# Fitting an antibody Fv to ribosomal protein uL18

The surface this antibody covers on large ribosomal subunit protein uL18 includes the end of a helix, the loop leaving it, and neighboring strands and loops. Charged side chains lie beside small hydrophobic patches and exposed backbone. Every structure here is a model, and every binding outcome is a prediction rather than a measurement.

Target sequence: MISKPDKNKIRQKRHRRVRGKLSGTADRPRLNIFRSNTGIYAQVIDDVAGVTLASASTLDKEVSKGTKTEQAVVVGKLVAERAVAKGISEVVFDRGGYLYHGRVKALADAARENGLKF

Starting Fv: VH: QVQLQQSGPRLVRPSQTLSLTCAISGDSITNRLVNWSWIRQSPSRGLEWLGRTYYTSSWDNDYAVSVKSRITVNPDTSRNQFTLQLNSVTPEDTALYYCARPGASPKIPSRAAFAYWGQGTLVTVSS VL: QSALTQPASVSGSPGQSITISCTGTSSDGGRLYSVNWYQQHPDKAPKVLLYEANKRPSGVSSRFSGSKSGNTASLTISGLQAEDQADYHCSSGNYRPFGVFGGGTKLTVL

Predicted starting complex, target first:
Amino acid sequence: MISKPDKNKIRQKRHRRVRGKLSGTADRPRLNIFRSNTGIYAQVIDDVAGVTLASASTLDKEVSKGTKTEQAVVVGKLVAERAVAKGISEVVFDRGGYLYHGRVKALADAARENGLKF
Amino acid sequence: QVQLQQSGPRLVRPSQTLSLTCAISGDSITNRLVNWSWIRQSPSRGLEWLGRTYYTSSWDNDYAVSVKSRITVNPDTSRNQFTLQLNSVTPEDTALYYCARPGASPKIPSRAAFAYWGQGTLVTVSS
Amino acid sequence: QSALTQPASVSGSPGQSITISCTGTSSDGGRLYSVNWYQQHPDKAPKVLLYEANKRPSGVSSRFSGSKSGNTASLTISGLQAEDQADYHCSSGNYRPFGVFGGGTKLTVL
């Protein structure tokens, strides 16, 4: 029986490679995305200081039931609003090793529409 | 057109509480894209950011370390205004106090540069 | 003490160019993030001259320009005029430290 590779392990390997070239600073924090089977998570991170500046996920009460894509849009809106309220406008986008489509794209588009530049 | 109008007493005795109000017109205090700050200015310390309040899904605050133990900034959504309370004042709190909001506007898109300022209130702390 | 260092005063004659520096430190409170410049005339609130180091709001003269290199930002005023006599403040305006200001620079036009 041939087992298929674990998609999460493949994603984590890609993410580690991308992280070697991306670093969020206070001037341009890193917008990071993580996708689980049940949810999607976004963080805005200052890697130099080692702190998370803003975050949002499908665990937020503001994220109502809906399709996974609809939830990703709300998560993108929330993380952007929380970052912008603190004076952050420009970020470096880190798609977490995921391909740029579906929920990841929906989240990123919503973040752009709500004030983040990347 | 966003305008910030300050009010409050100009003389406060040492150990008392300094209290100022900033009324907002042309914008809502619940604007999720901005924060509402207090900044003061004195000859010895220059411009000094004190703290802010802001609304996203709930109200939150950030305060400067130098005053964190004594400061409260409160929103008042029914009156579209916010207040500064600074407890236990000393003569070193004598300053010109401003309320301010970042640009976040077509003319000044920055969300970090303070584009809107109140008229300033000179508060003297003296016995 | 300010986390951002500016010269206390500068002076120049009409028509000259002058530069005001703003230097951060290695501490979190002294780093230059999203640098802004403000002009303040006596008895007036500060006014944004430049944001994001070198961007000019509409209505601000092109005589005002800015740059940032490393941990130092510079405001340059060319073609100095009498009405440029004012105080000038830099700030580092991001999430942390939000609203950190330099000590200010008094510009005298001779």
């Amino acid at each position: 029986m041939i087992s298929k590779p674990d998609k999460n392990k493949i994603r984590q390997k890609r993410h580690r490679r991308v992280r070697g070239k991306l670093s969020g600073t206070a001037d341009r924090p890193r917008l990071n995305i993580f996708r689980s089977n049940t949810g999607i998570y976004a963080q805005v991170i200052d890697d130099v200081a080692g702190v998370t500046l803003a975050s949002a996920s499908t665990l937020d009460k503001e994220v109502s039931k809906g399709t996974k894509t609809e939830q990703a849009v709300v998560v993108g809106k929330l993380v952007a609003e929380r970052a912008v309220a603190k004076g952050i406008s420009e970020v470096v986008f880190d798609r977490g090793g995921y391909l740029y489509h579906g929920r990841v794209k929906a989240l990123a588009d919503a973040a752009r529409e709500n004030g983040l530049k990347f | 057109q966003v305008q910030l109008q300050q009010s409050g007493p100009r003389l406060v005795r040492p150990s008392q509480t300094l209290s100022l109000t900033c009324a907002i017109s042309g914008d809502s205090i619940t604007n999720r894209l901005v924060n509402w700050s207090w900044i003061r200015q004195s000859p010895s310390r220059g411009l000094e950011w004190l703290g802010r309040t802001y609304y996203t899904s709930s109200w939150d605050n950030d305060y400067a370390v130098s005053v964190k133990s004594r400061i409260t900034v409160n929103p008042d959504t029914s009156r579209n205004q916010f207040t500064l309370q600074l407890n236990s004042v000393t003569p070193e709190d004598t300053a010109l106090y401003y309320c301010a909001r970042p640009g976040a506007s077509p003319k000044i898109p920055s969300r970090a540069a303070f584009a809107y300022w109140g008229q300033g209130t000179l508060v003297t702390v003296s016995s | 003490q300010s986390a951002l260092t500016q010269p206390a005063s500068v002076s120049g004659s009409p028509g000259q160019s002058i530069t005001i520096s703003c230097t951060g430190t290695s501490s979190d409170g002294g780093r230059l993030y999203s640098v802004n410049w403000y002009q303040q005339h006596p008895d007036k609130a500060p006014k944004v001259l430049l944001y994001e180091a070198n961007k000019r709001p509409s209505g601000v003269s092109s005589r005002f320009s800015g740059s940032k290199s490393g941990n130092t930002a510079s405001l340059t005023i060319s073609g100095l005029q009498a009405e440029d006599q004012a105080d000038y403040h830099c700030s580092s305006g991001n999430y942390r430290p939000f609203g950190v200001f330099g000590g200010g620079t008094k510009l005298t036009v001779l």

Numbering runs sequentially along each chain, and antibody residues are marked heavy or light. Each step makes a substitution in the best design so far and is judged against that design.

## Step 1: Heavy A112R

Q: How does predicted affinity change with heavy A112R?

A: Predicted affinity falls sharply. This CDR-H3 alanine only grazes target G87. Arginine adds length and charge that its present surroundings may not accommodate, but the variant has no reliable pose to show why.

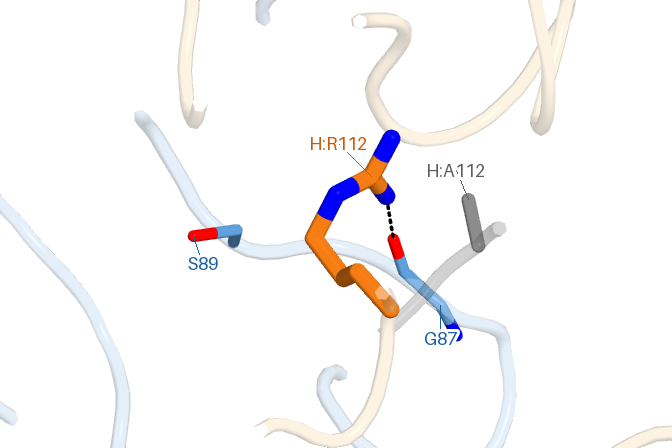
Heavy A112R, with the old side chain gray, the new one orange, and target G87 and S89 blue. The close-ups each come from a single predicted structure, whose polar contacts are dashed; the text goes by what most predictions agree on, which may be fewer bonds.

## Step 2: Light Y95L

Q: What would you expect light Y95L to do to binding strength, if anything?

A: Probably weaken it greatly, the prediction says. This CDR-L3 tyrosine rests against target A26, D46, V51 and L53 and hydrogen-bonds to D46. Leucine is hydrophobic but lacks the ring and hydroxyl, so it plausibly fits less well, though its placement is uncertain.

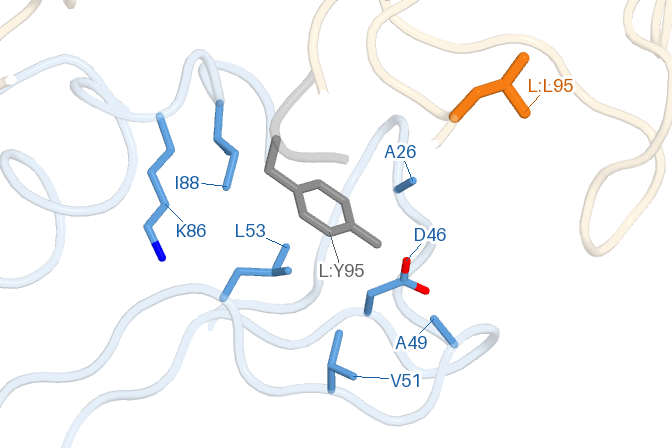
Light Y95L laid onto the earlier pose, near target A26, D46, V51 and L53.

## Step 3: Heavy Y54F

Q: How is binding affected by heavy Y54F?

A: Negatively, as modeled. The CDR-H2 tyrosine lies against target A85 and K86 at the helix end. Phenylalanine removes only the hydroxyl, which has no identified hydrogen bond to the target. With the new pose unresolved, the contacts do not explain the loss.

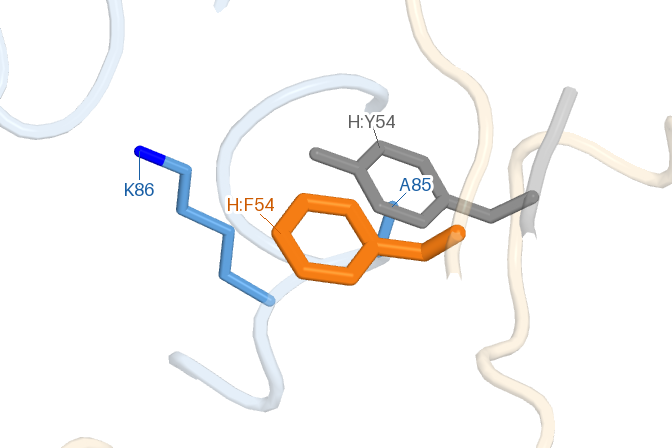
Heavy Y54F beside target A85 and K86.

## Step 4: Heavy R111L

Q: True or false: heavy R111L changes binding very little.

A: False; predicted binding deteriorates badly. This CDR-H3 arginine contacts target V84 and G87, where helix gives way to loop. The leucine variant cannot be placed with confidence, and hydrophobicity alone seems insufficient here.

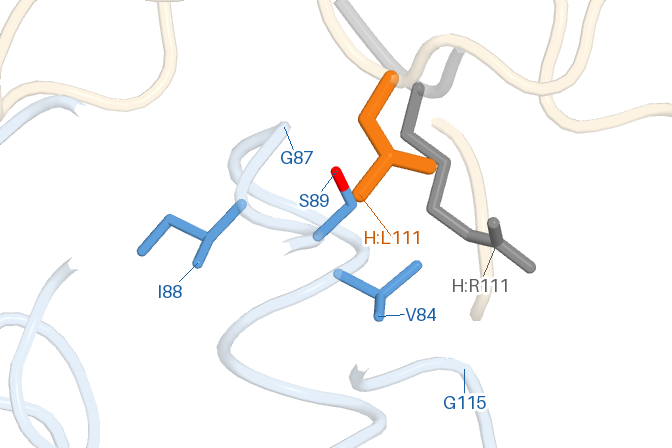
Heavy R111L laid onto the earlier pose, near target V84, G87 and S89.

## Step 5: Light Y95F

Q: Which binds more tightly, the light Y95F variant or the best design so far?

A: The best design so far, by a wide predicted margin. Phenylalanine keeps the ring but lacks the hydroxyl that can bond to target D46. That suggests the hydrogen bond matters, although no dependable pose confirms it.

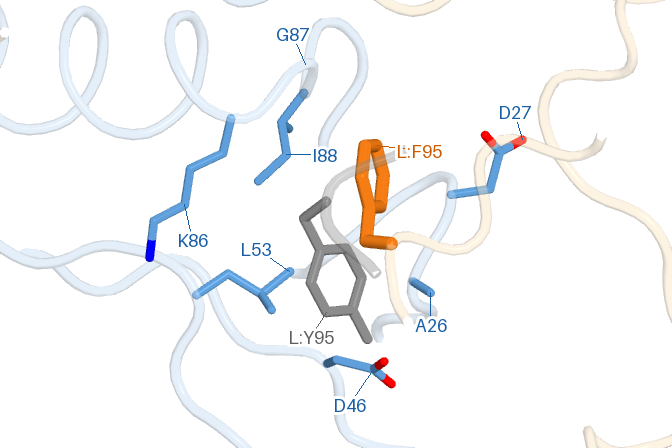
Light Y95F among target A26, D46, L53 and I88.

## Step 6: Heavy R52I

Q: What change in predicted affinity follows heavy R52I?

A: Predicted affinity falls. The CDR-H2 arginine lies along target K86 and hydrogen-bonds to its backbone. Isoleucine's shorter, nonpolar side chain cannot donate that bond, a likely cause of the loss, though its own contacts are uncertain.

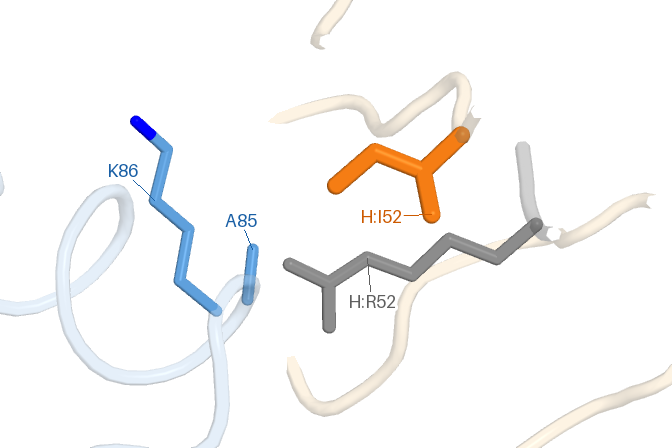
Heavy R52I beside target A85 and K86.

## Step 7: Light N94S

Q: What, if anything, would you expect light N94S to do to binding?

A: Probably strengthen it, according to the model. The CDR-L3 asparagine simply rests against target A26, whereas serine hydrogen-bonds to that residue's backbone. The shorter side chain may put its polar group at a better distance from the loop. Light N94S is carried forward.

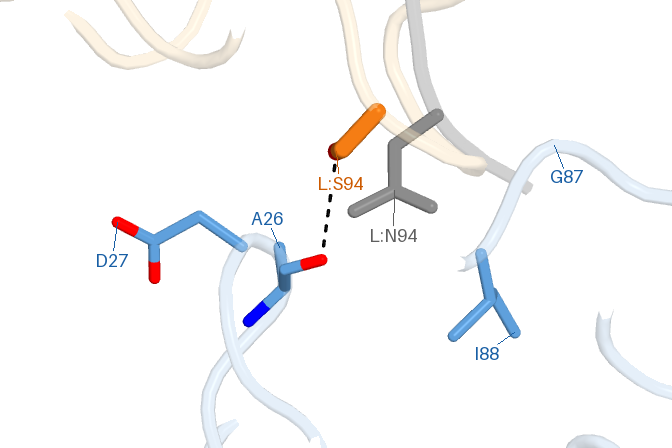
Light N94S near target A26, D27, G87 and I88.

## Step 8: Light S94W

Q: How does light S94W affect binding?

A: Negatively, by prediction. Tryptophan replaces the serine that bonds to the target A26 backbone, and its large ring may crowd the loop. No trustworthy pose emerges, and serine stays.

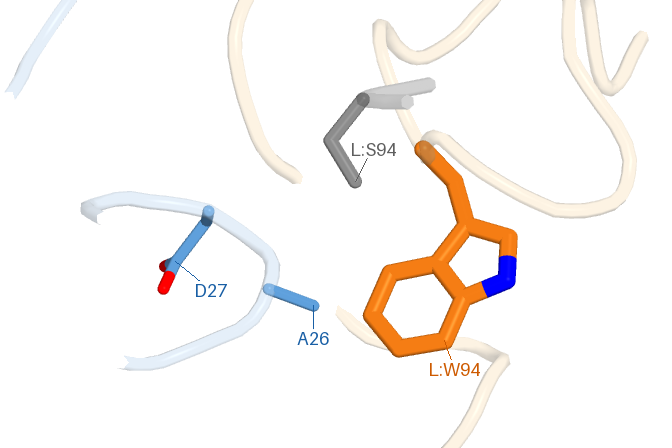
Light S94W laid onto the earlier pose, beside target A26 and D27.

## Step 9: Heavy N35A

Q: True or false: heavy N35A makes little difference to binding.

A: False; computed binding deteriorates severely. This CDR-H1 asparagine hydrogen-bonds to the backbone of target A85. Helix ends often expose carbonyls that welcome a donor, and alanine's methyl group offers none. That probably explains the loss, though the new arrangement is unclear.

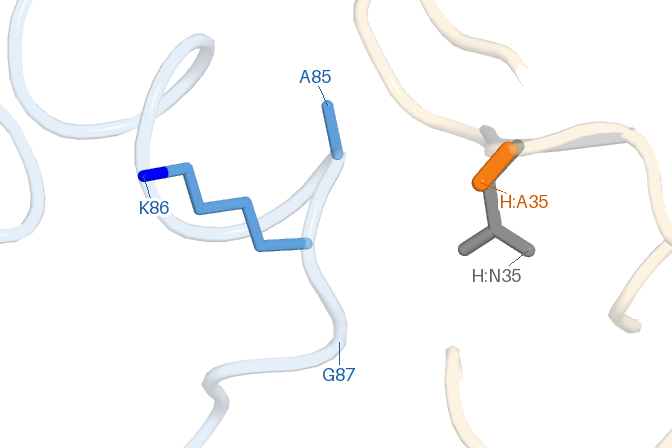
Heavy N35A laid onto the earlier pose, near target A85, K86 and G87.

## Step 10: Heavy T56Y

Q: Between heavy T56Y and the best design so far, which binds more tightly?

A: The best design so far is predicted to bind far more tightly. The compact CDR-H2 threonine sits against target R82 on the helix. Tyrosine may be too large for that spot, but the variant's geometry is too uncertain to tell.

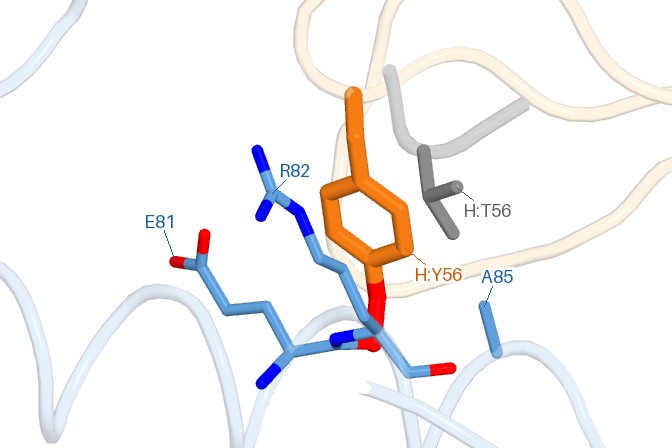
Heavy T56Y beside target E81, R82 and A85.

## Step 11: Heavy R32T

Q: What happens to predicted affinity with heavy R32T?

A: Predicted affinity falls steeply. In the best design so far, this CDR-H1 arginine forms salt bridges with target E62 and E81 and also leans on E81. Threonine has neither the charge nor the reach, which likely accounts for the drop. Its pose is unresolved.

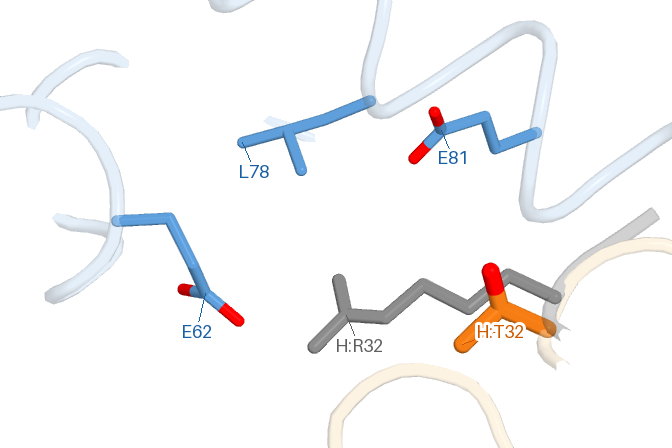
Heavy R32T near target E62, L78 and E81.

## Step 12: Heavy L33W

Q: What effect, if any, would you expect heavy L33W to have on binding?

A: Probably a large weakening, as computed. The CDR-H1 leucine nestles against target E81 and V84 on the helix face. Tryptophan's bulk may disturb that fit, though the model offers no firm placement.

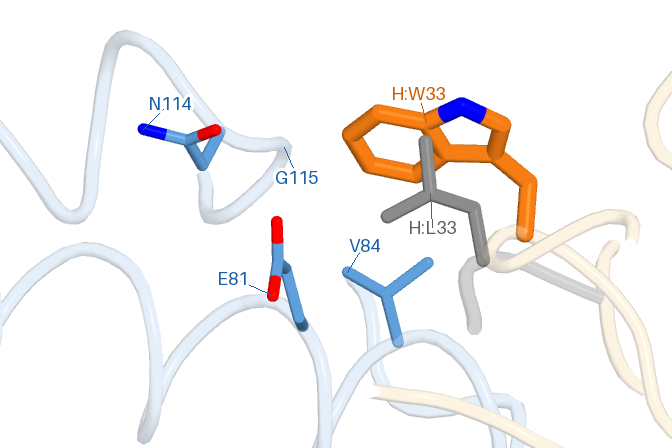
Heavy L33W near target E81, V84 and N114.

## Step 13: Heavy R111P

Q: How is binding affected by heavy R111P?

A: Positively, in the prediction. Proline keeps arginine's contacts with target V84 and G87 and adds S89, while light F98 now meets target G87. Since leucine fares poorly here, the benefit may come from proline's constraint on the shape of CDR-H3. Heavy R111P is kept alongside light N94S.

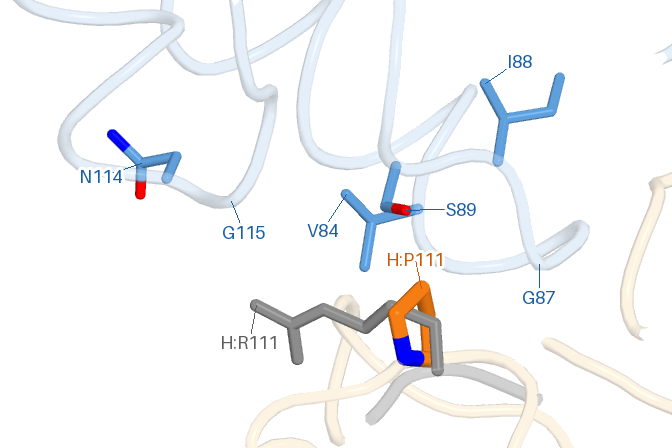
Heavy R111P beside target V84, G87 and S89.

## Step 14: Light Y95Q

Q: True or false: light Y95Q leaves binding nearly unchanged.

A: False; modeled binding deteriorates greatly. Glutamine still touches target A26, L53 and I88, and gains a backbone-to-backbone hydrogen bond with A26 and a bond to the K86 backbone. However, both the packing and the hydrogen bond with target D46 disappear, and the new bonds apparently cannot compensate.

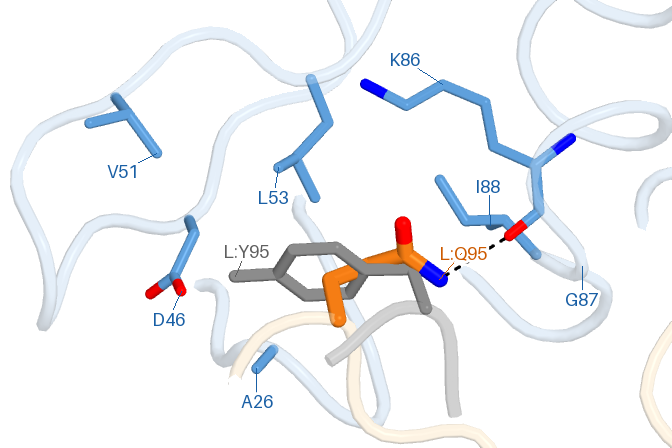
Light Y95Q among target A26, D46, L53, K86 and I88.

## Step 15: Heavy A112R

Q: Which binds more tightly, the best design so far or its heavy A112R variant?

A: The variant, by prediction. Arginine packs against target G87, which alanine only brushes. Light S94 gains packing against target A26, while heavy P111 loses its contact with target V84.

The same substitution fares badly in step 1. Neighboring heavy P111 may now orient the arginine favorably, but light N94S is also present, so the proline's role is not isolated. Heavy A112R is carried forward.

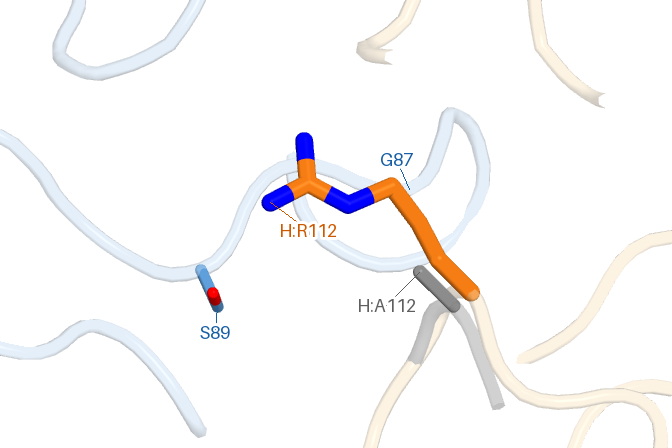
Heavy A112R beside target G87 and S89.

## Step 16: Light Y33V

Q: How does predicted affinity respond to light Y33V?

A: Predicted affinity holds about steady. Both tyrosine and valine at this CDR-L1 position touch target D27, suggesting that the contact needs no aromatic ring. Without a clear gain, tyrosine stays.

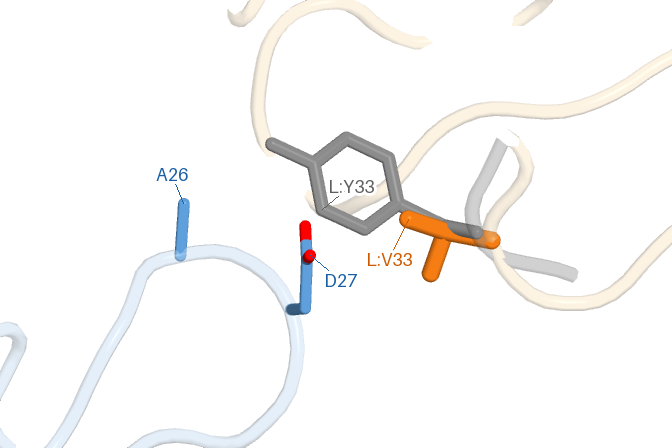
Light Y33V beside target A26 and D27.

## Step 17: Light Y95V

Q: What would you expect light Y95V to do to binding strength?

A: Probably weaken it, the model indicates. Valine keeps target L53 and I88 and picks up K86 and G87, while light R96 gains contact with target L53. Losing target A26 and D46, including the D46 hydrogen bond, appears to outweigh those additions.

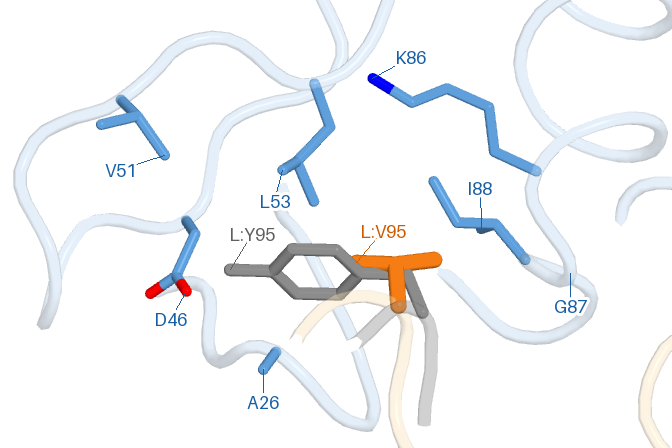
Light Y95V among target A26, D46, L53, K86, G87 and I88.

## The resulting design

The best design overall carries light N94S and heavy R111P/A112R. It is predicted to bind far better than the start, with moderate confidence in the modeled interface.

Final Fv: VH: QVQLQQSGPRLVRPSQTLSLTCAISGDSITNRLVNWSWIRQSPSRGLEWLGRTYYTSSWDNDYAVSVKSRITVNPDTSRNQFTLQLNSVTPEDTALYYCARPGASPKIPSPRAFAYWGQGTLVTVSS VL: QSALTQPASVSGSPGQSITISCTGTSSDGGRLYSVNWYQQHPDKAPKVLLYEANKRPSGVSSRFSGSKSGNTASLTISGLQAEDQADYHCSSGSYRPFGVFGGGTKLTVL

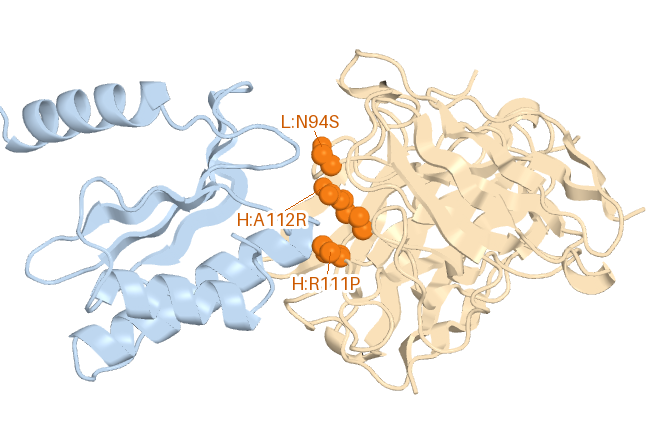
The final complex, with the target pale blue, the binder pale orange, and light N94S and heavy R111P/A112R as orange spheres.

## What this target wants from a binder

Around the target helix, the predictions favor a long, positive side chain at heavy 32 for target E62 and E81, and hydrogen-bond donors at heavy 35 and 52 for the backbone of target A85 and K86. Packing favors leucine at heavy 33, tyrosine at heavy 54 and threonine at heavy 56.

At the strands and nearby loops, they favor tyrosine at light 95, which combines hydrophobic packing with a hydrogen bond to target D46, and a small, polar serine at light 94 beside target A26. Light 33 accepts tyrosine or valine. Against the target loop bearing G87 and S89, they favor proline at heavy 111, with arginine at heavy 112 helping only in the design that already holds heavy P111 and light S94.

The predictions argue against large aromatics at heavy 33, heavy 56 and light 94, leucine at heavy 111, and removing the salt bridges or backbone-binding donors around the helix. Even the conservative change from tyrosine to phenylalanine is disfavored at heavy 54, and strongly so at light 95.